# Fitting a nanobody to a HicA family toxin

The surface this nanobody covers is a patch of helices and short loops, where small alanines and glycines lie among charged side chains, a histidine and a tryptophan. It belongs to a HicA family toxin from a type II toxin-antitoxin system of Sphingomonadaceae.

Target sequence, possibly a single domain: MTSGELKDLFLSTLVREAGGTRRHWRLVVGDLKIYSLDTHPHCNWSVTPSGSSAATGEVERVADALRARHPVIRD

Starting nanobody: QVQLQESGGGLVQPGGSLRLSCAASGLTSKNYNFSWYRQAPGKERELVATTRRVLGSTQYADSVKGRFTISRDNAKNTVSLQMNSLKPEDTAVYYCNLNEFRGDDSEEYWGQGTQVTVSS

Folding the sequences together gives this model.
């Protein structure tokens, strides 16, 4: 899974589960941070959302679920 | 201008129950989610429960799962929190929260809060 595919999955999941639009959630989610597999072999990405308490909470909830299913991304 | 009015707080003994209610007025869309947050003295505000318009899904903090039930009435634009098996650690000000989606934007609204005190 690539970082672009992960971000697409993030946005589609947020719209499906929490409502709103893809554009709204793109702004809340921001850029994914990708780490080297040499230093982060078990989970190599993170997200730092910005927005209201409800918006950032939804992103963090989805991030936790996606880490369980897709902990490692390879560009 | 959305306004939220909470009710149902009070003093209750450990093991008791309370039902919180929150009514929303001034909504301009049907696309909104309700949440309950709480804040105990000296602690950060924390999410207690969420109920979402899409899919009708709910979410609970681990500390309240199995004891609290969130529900919403879309016809009346209200949300309720049934709180059972209350413990002293549930003592907090409880806040109704609403997030309304308007196109690509959203707005977050807070109630004034209602005190819940669990004490013997």
């Amino acid at each position: 899974m690539t970082s672009g595919e992960l971000k697409d999955l993030f946005l589609s999941t947020l719209v499906r589960e929490a409502g709103g639009t893809r554009r709204h959630w793109r702004l809340v989610v921001g850029d994914l941070k990708i780490y080297s597999l040499d230093t982060h072999p078990h989970c190599n990405w993170s997200v730092t959302p910005s927005g209201s308490s409800a918006a950032t909470g939804e992103v963090e909830r989805v991030a936790d679920a996606l880490r369980a299913r897709h902990p490692v991304i390879r560009d | 201008q959305v306004q939220l009015q909470e009710s149902g707080g009070g003093l209750v003994q450990p093991g008791g129950s309370l039902r919180l209610s929150c009514a929303a007025s001034g909504l301009t869309s049907k696309n909104y989610n309700f949440s309950w947050y709480r804040q105990a003295p000296g602690k950060e505000r924390e999410l207690v429960a969420t109920t979402r318009r899409v899919l009708g899904s709910t979410q609970y903090a681990d500390s309240v799962k199995g004891r609290f039930t969130i529900s919403r009435d879309n016809a009346k634009n209200t949300v309720s929190l049934q709180m059972n098996s209350l413990k002293p650690e549930d003592t907090a000000v409880y806040y109704c929260n609403l997030n309304e989606f308007r196109g690509d934007d959203s707005e977050e609204y807070w109630g004034q809060g209602t005190q819940v005190t669990v004490s013997s």

All structures and outcomes here are computed predictions, plausible but untested by experiment. Numbering runs sequentially along each chain, without an antibody scheme.

The binder's CDR2 loop meets the target around E17, A18 and E58, while CDR3 reaches target T21 to W25 and S52 to A54. Each variant adds mutations to the template, meaning the best design so far.

## The CDR2 and CDR3 loops

Do L to R at position 55 and G to F at position 103 make this binder stickier to the target? No, it is predicted to be far less sticky, and the template stays.

In CDR2, L55 rests against target R16 and E17; in CDR3, G103 only grazes target T21. The variant cannot be placed reliably on the target. Arginine may be repelled by target R16, or phenylalanine may restrict a loop that needs glycine's flexibility.

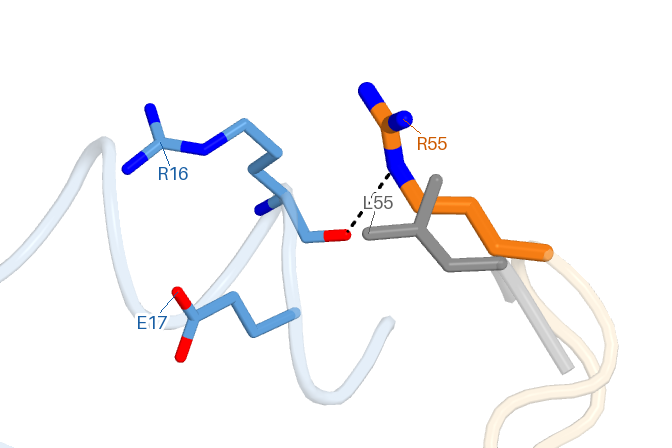
L to R at position 55 beside target R16 and E17, with the old side chain gray, the new one orange and target residues blue. Each close-up shows one of several predicted models, with close polar atoms joined by dashes; the text follows the consensus of the predictions, so the two can differ.

True or false: D to E at position 104 with S to D at position 106 would cost the binder some binding. True, predicted binding falls sharply, and neither mutation is kept.

Binder D104 hydrogen-bonds to target T21 and leans on R23. The longer glutamate forms a salt bridge with R23 but gives up T21. At binder position 106, aspartate still touches target H24 but trades serine's hydrogen bond to it for one to target S52. The original bonds may be worth more than their replacements.

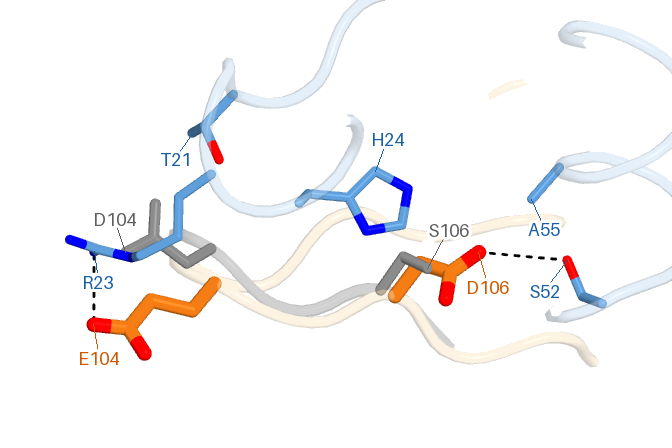
D to E at position 104 and S to D at position 106, with target T21, R23, H24 and S52.

What are N to S at position 99 and G to Q at position 103 likely to do to binding? Likely diminish it greatly, so the template stands.

In CDR3, N99 lies against target A54, which the shorter serine hardly reaches, and the new Q103 merely brushes target R23. Binder F101 also loses target G19, and binder D104 loses its bond to target T21, suggesting a disturbance along the loop.

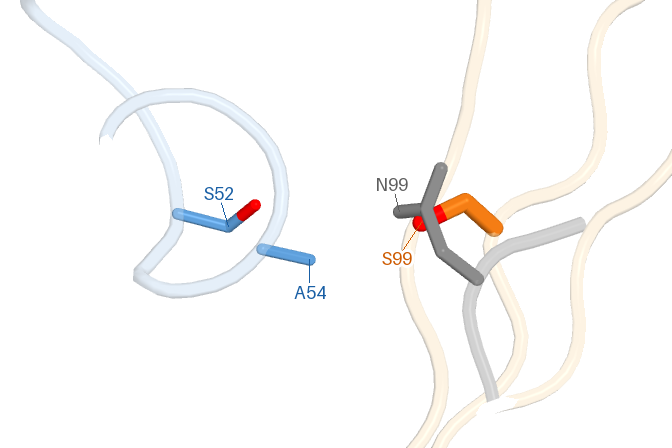
N to S at position 99, with target S52 and A54.

Does the variant with L to T at position 55 and Q to D at position 59 enhance binding? Yes, it enhances predicted binding and becomes the template.

Both positions are in CDR2. Where leucine only lay against target R16 and E17, threonine sits against E17 and A18 and hydrogen-bonds to the E17 backbone. Binder Q59 scarcely met target E58 and R61, whereas aspartate forms a salt bridge with R61. In the framework, Y37 gains a bond to the backbone of target S53 and W110 settles against that serine, although CDR2's V54 loses touch with target E17 and A18. Either new polar contact in CDR2 could explain the gain.

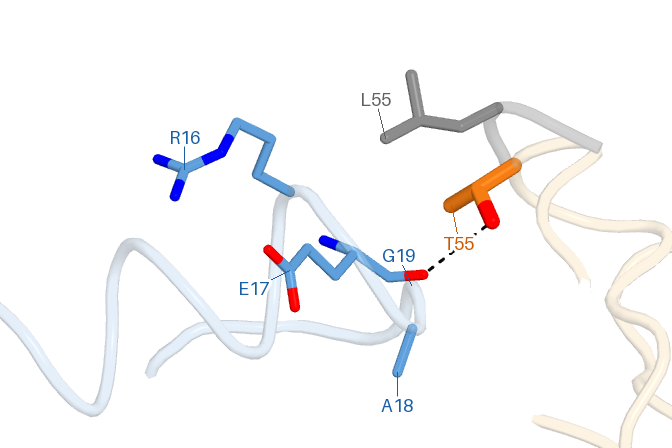
L to T at position 55, with target R16, E17, A18 and G19.

## Polar contacts at target E58 and H24

Do Y to F at position 32 and R to G at position 52 cost us anything? Yes, much of the predicted binding is lost, and both are dropped.

Y32, in CDR1, has no stable contact with the target. R52, in CDR2, lies against target A18 and forms a salt bridge with E58, despite the target's positive R61 nearby. Glycine has no side chain for either job, which may be why no dependable complex emerges.

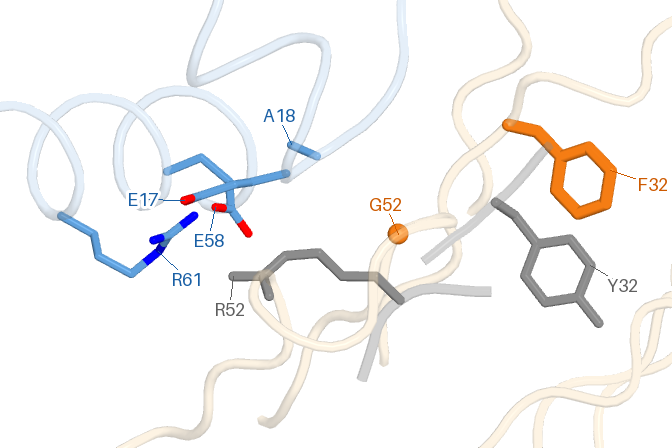
R to G at position 52 and Y to F at position 32, with target E17, A18, E58 and R61.

If the variant with D to N at position 104 and S to V at position 106 were made, would it lose grip? Yes, its modelled grip would loosen greatly, so we keep the template.

Asparagine removes the negative charge beside target T21 and R23, and valine lacks the hydroxyl that bonds to target H24. These are plausible causes, but the variant's placement is too uncertain to show new contacts.

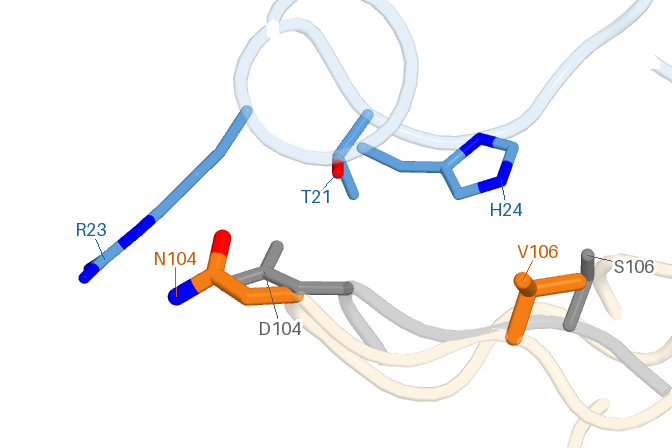
D to N at position 104 and S to V at position 106, with target T21, R23 and H24.

Do R to S at position 52 and S to D at position 106 make the binder stickier? No, it is computed to be much less sticky, and the pair is discarded.

No convincing binding arrangement appears. Serine cannot replace arginine's salt bridge to target E58, and aspartate puts a charge where a hydroxyl bonded to target H24. Either could be responsible.

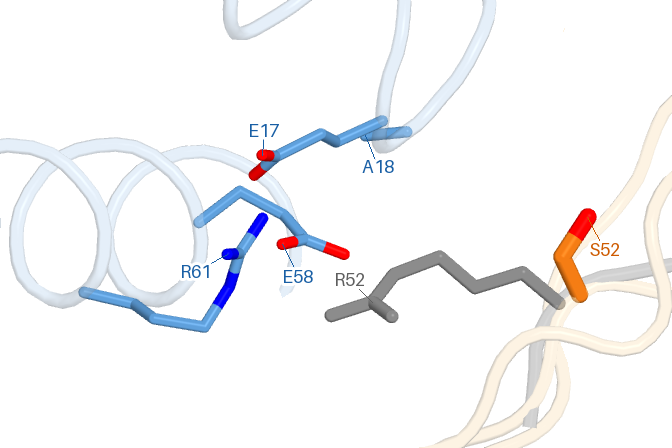
R to S at position 52, with the variant laid onto the earlier design's pose beside target E17, A18, E58 and R61.

## CDR2 along target E17 and A18

True or false: V to T at position 54 with S to R at position 57 would cost some binding. False; the binder gains predicted binding, and both mutations join the template.

Binder V54 touched target G19. Threonine is similar in size but carries a hydroxyl, and it hydrogen-bonds to the backbone of target A18. Binder S57 bonded to the backbone of target E17; arginine instead lies along that glutamate and forms a salt bridge with it. Together these gains appear to outweigh bringing another positive charge near target R61.

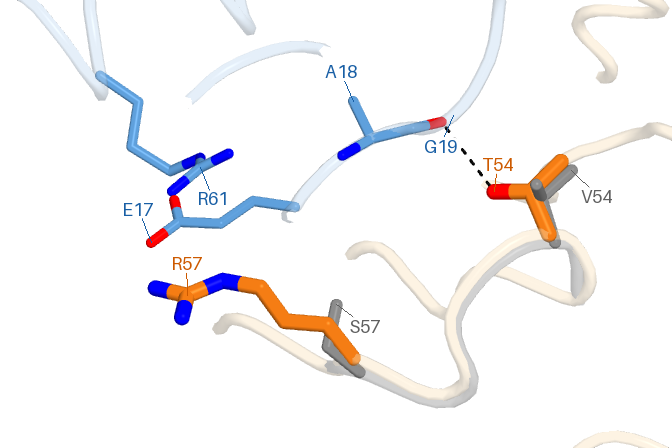
S to R at position 57 and V to T at position 54, with target E17, A18, G19 and R61.

What are R to Q at position 52 and G to Q at position 103 likely to do to binding? Likely weaken it severely, leaving the template unchanged.

Binder Q52 still touches target A18, but the salt bridge to E58 becomes a hydrogen bond. Binder Q103 finds no steady partner where glycine grazed target T21. The nanobody shifts, gaining bonds from its N31 and Y37 to the backbones of target G20 and A54. Meanwhile, binder T54 and T55 lose contacts with target A18, and R57 stops resting on target E17. The charge at position 52 may help hold CDR2 in place.

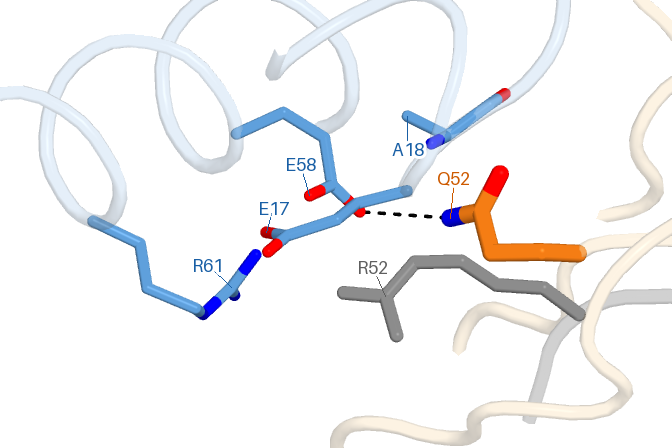
R to Q at position 52, with target E17, A18, E58 and R61.

Does the variant with R to D at position 52 and T to I at position 55 enhance binding? No, it greatly reduces expected binding and is set aside.

Aspartate would face target E58 with a like charge, and isoleucine lacks the hydroxyl of the threonine that bonds to the target's E17 backbone. Without a trustworthy complex, both explanations remain inferences.

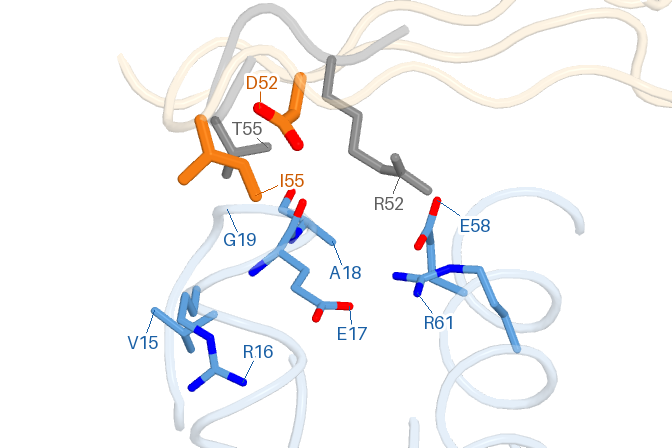
T to I at position 55 and R to D at position 52, with target residues including E17, A18, E58 and R61.

Do R to H at position 52 and D to Y at position 105 cost us anything? Yes, modelled binding drops steeply, so neither is carried forward.

Histidine is shorter than arginine and mostly neutral, probably a poor partner for target E58. D105, in CDR3, only skims target H24, so its contacts say little about tyrosine's effect. Where this variant would sit is unresolved.

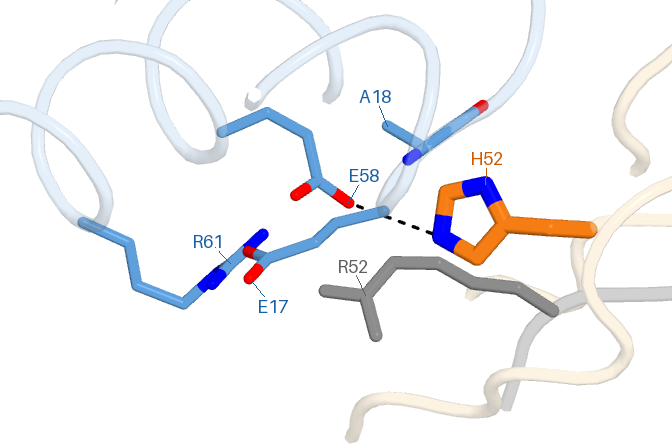
R to H at position 52, with target E17, A18, E58 and R61.

With R to F at position 52 and D to G at position 105, would the binder lose grip? Yes, its predicted grip would be far looser, and the template remains.

Phenylalanine presses against target A18 and E58 without pairing charges, and binder G105 gives up the faint touch on target H24. The nanobody shifts, with the same gains at its N31 and Y37 and losses at T54, T55 and R57 as in the Q52 variant. Bulk alone seems insufficient at position 52.

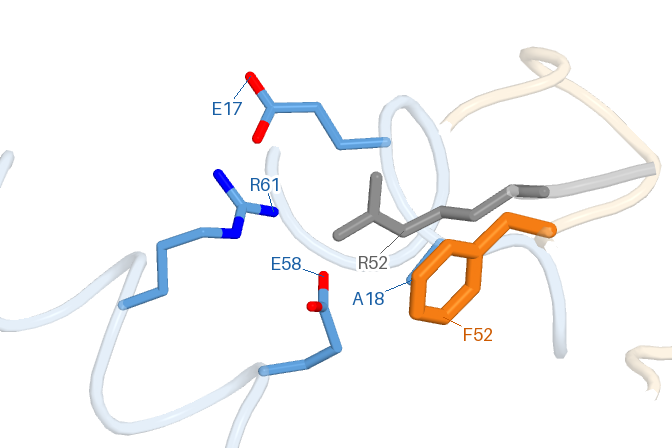
R to F at position 52, with target E17, A18, E58 and R61.

## The target's G19 to T21 loop and nearby helices

Do T to A at position 54 and D to S at position 104 make the binder stickier? No, it is predicted to be far less sticky, and both are rejected.

The new alanine loses threonine's bond to the target's A18 backbone and hardly reaches G19. The new serine still touches target R23, but lacks the salt bridge to it and the bond to T21 that aspartate makes in this template. Binder N99 and E108 also lose packing against target A54 and S53, respectively, so both loops appear to loosen.

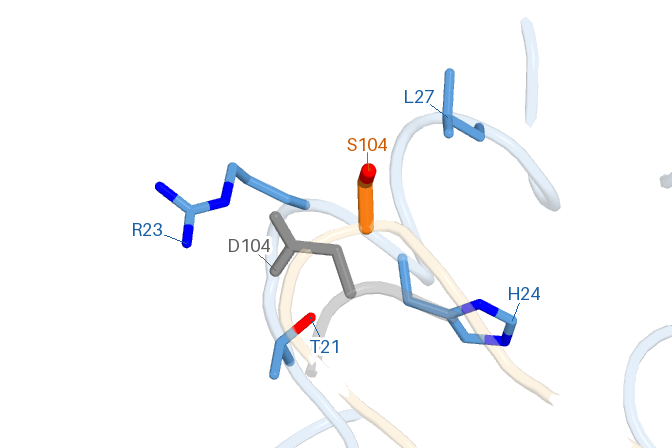
D to S at position 104, with target T21, R23, H24 and L27.

True or false: D to N at position 59 with F to R at position 101 would cost some binding. True, the computed loss is large, and the template holds.

Neutral N59 loses the salt bridge to target R61. Binder F101 nestles among target A18, G19, G20, H24 and W25, where small residues and rings suit a flat aromatic side chain. The variant docks differently, with R101 against target T48 and bonded to the P49 backbone. Arginine may be a poor fit for the original niche.

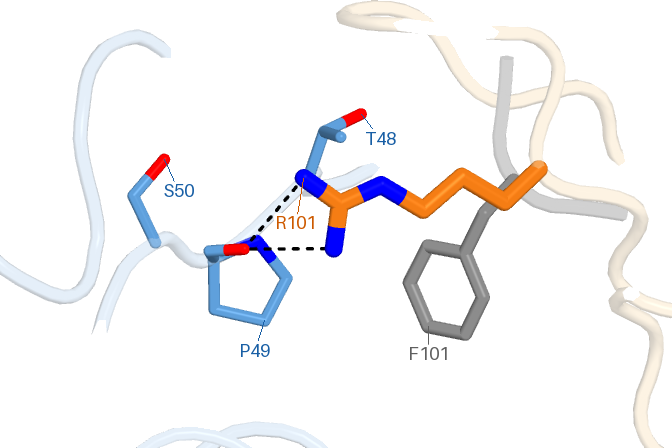
F to R at position 101, with the old binder laid onto the new pose beside target T48, P49 and S50.

What are G to S at position 103 and D to N at position 104 likely to do to binding? Likely diminish it greatly, so neither is adopted.

Both new residues only brush target R23, and aspartate's hydrogen bond to target T21 and salt bridge to R23 are gone. Binder N31 gains contact with target G20, but CDR2 loses its T54 hydrogen bond and its R57 and D59 salt bridges. Small changes in CDR3 seem able to unsettle the other loop.

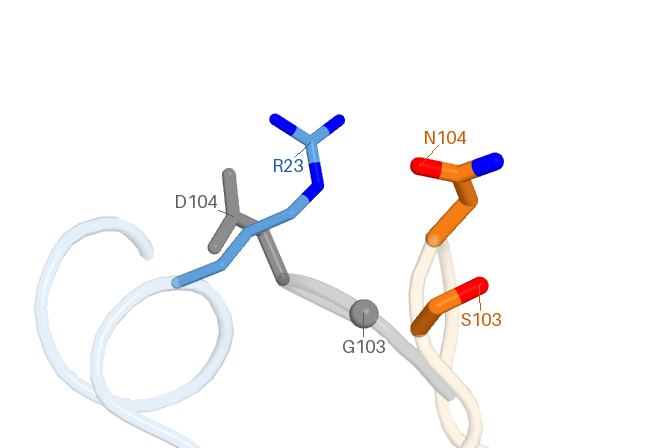
D to N at position 104 and G to S at position 103, with the old binder laid onto the new pose beside target R23.

On the current template, does R to S at position 52 with S to D at position 106 enhance binding? No, predicted binding again falls steeply, and the template is retained.

The mutations replace the partners of target E58 and H24, and again no reliable complex forms. Binder T54 and R57 apparently cannot compensate.

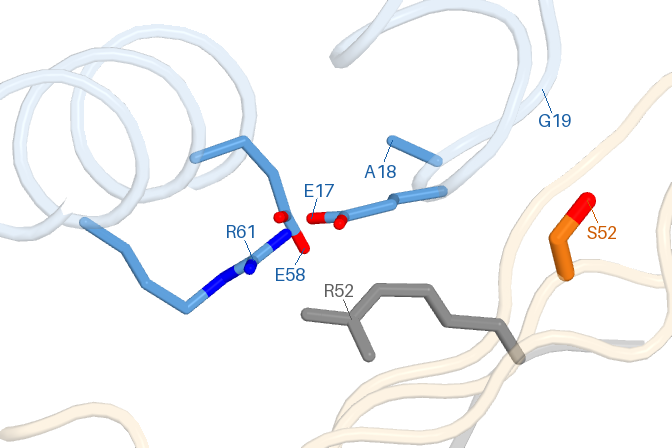
R to S at position 52, with target E17, A18, G19, E58 and R61.

## The whole interface

The best design combines V to T at position 54, L to T at position 55, S to R at position 57 and Q to D at position 59. Its predicted binding is far better than the starting nanobody's, and its interface is modelled with confidence.

Final sequence: QVQLQESGGGLVQPGGSLRLSCAASGLTSKNYNFSWYRQAPGKERELVATTRRTTGRTDYADSVKGRFTISRDNAKNTVSLQMNSLKPEDTAVYYCNLNEFRGDDSEEYWGQGTQVTVSS

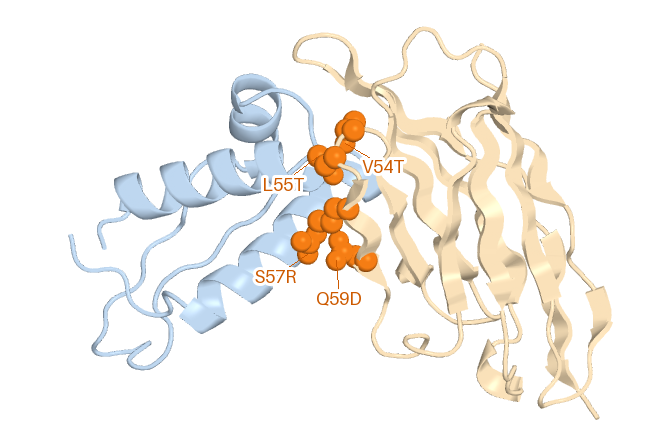
The final complex, with the target pale blue, the binder pale orange and side chains that differ from the start as orange spheres.

What does this target want from a binder? Every variant carries two mutations, so single-position preferences are inferred. In CDR2, the predictions favor threonines at 54 and 55 to bond with the backbone of target A18 and E17. They also favor matched charges: binder R52 with target E58, R57 with target E17, and D59 with target R61.

In CDR3, they favor an aromatic F101 against target A18 to G20, H24 and W25, a flexible G103, a short acidic D104 for target T21 and R23, and the small hydroxyl of S106 for target H24. Binder N33 bonds to the target's A18 backbone, while binder Y37, N99, E108 and W110 cover target S52 to A54.

The predictions argue against removing the charge at 52 or 104, putting a charge at 101 or 106, lengthening the acid at 104, or adding a side chain at 103. They favor keeping R52 and CDR3 intact while giving the rest of CDR2 polar side chains that match the target's exposed backbone and charges.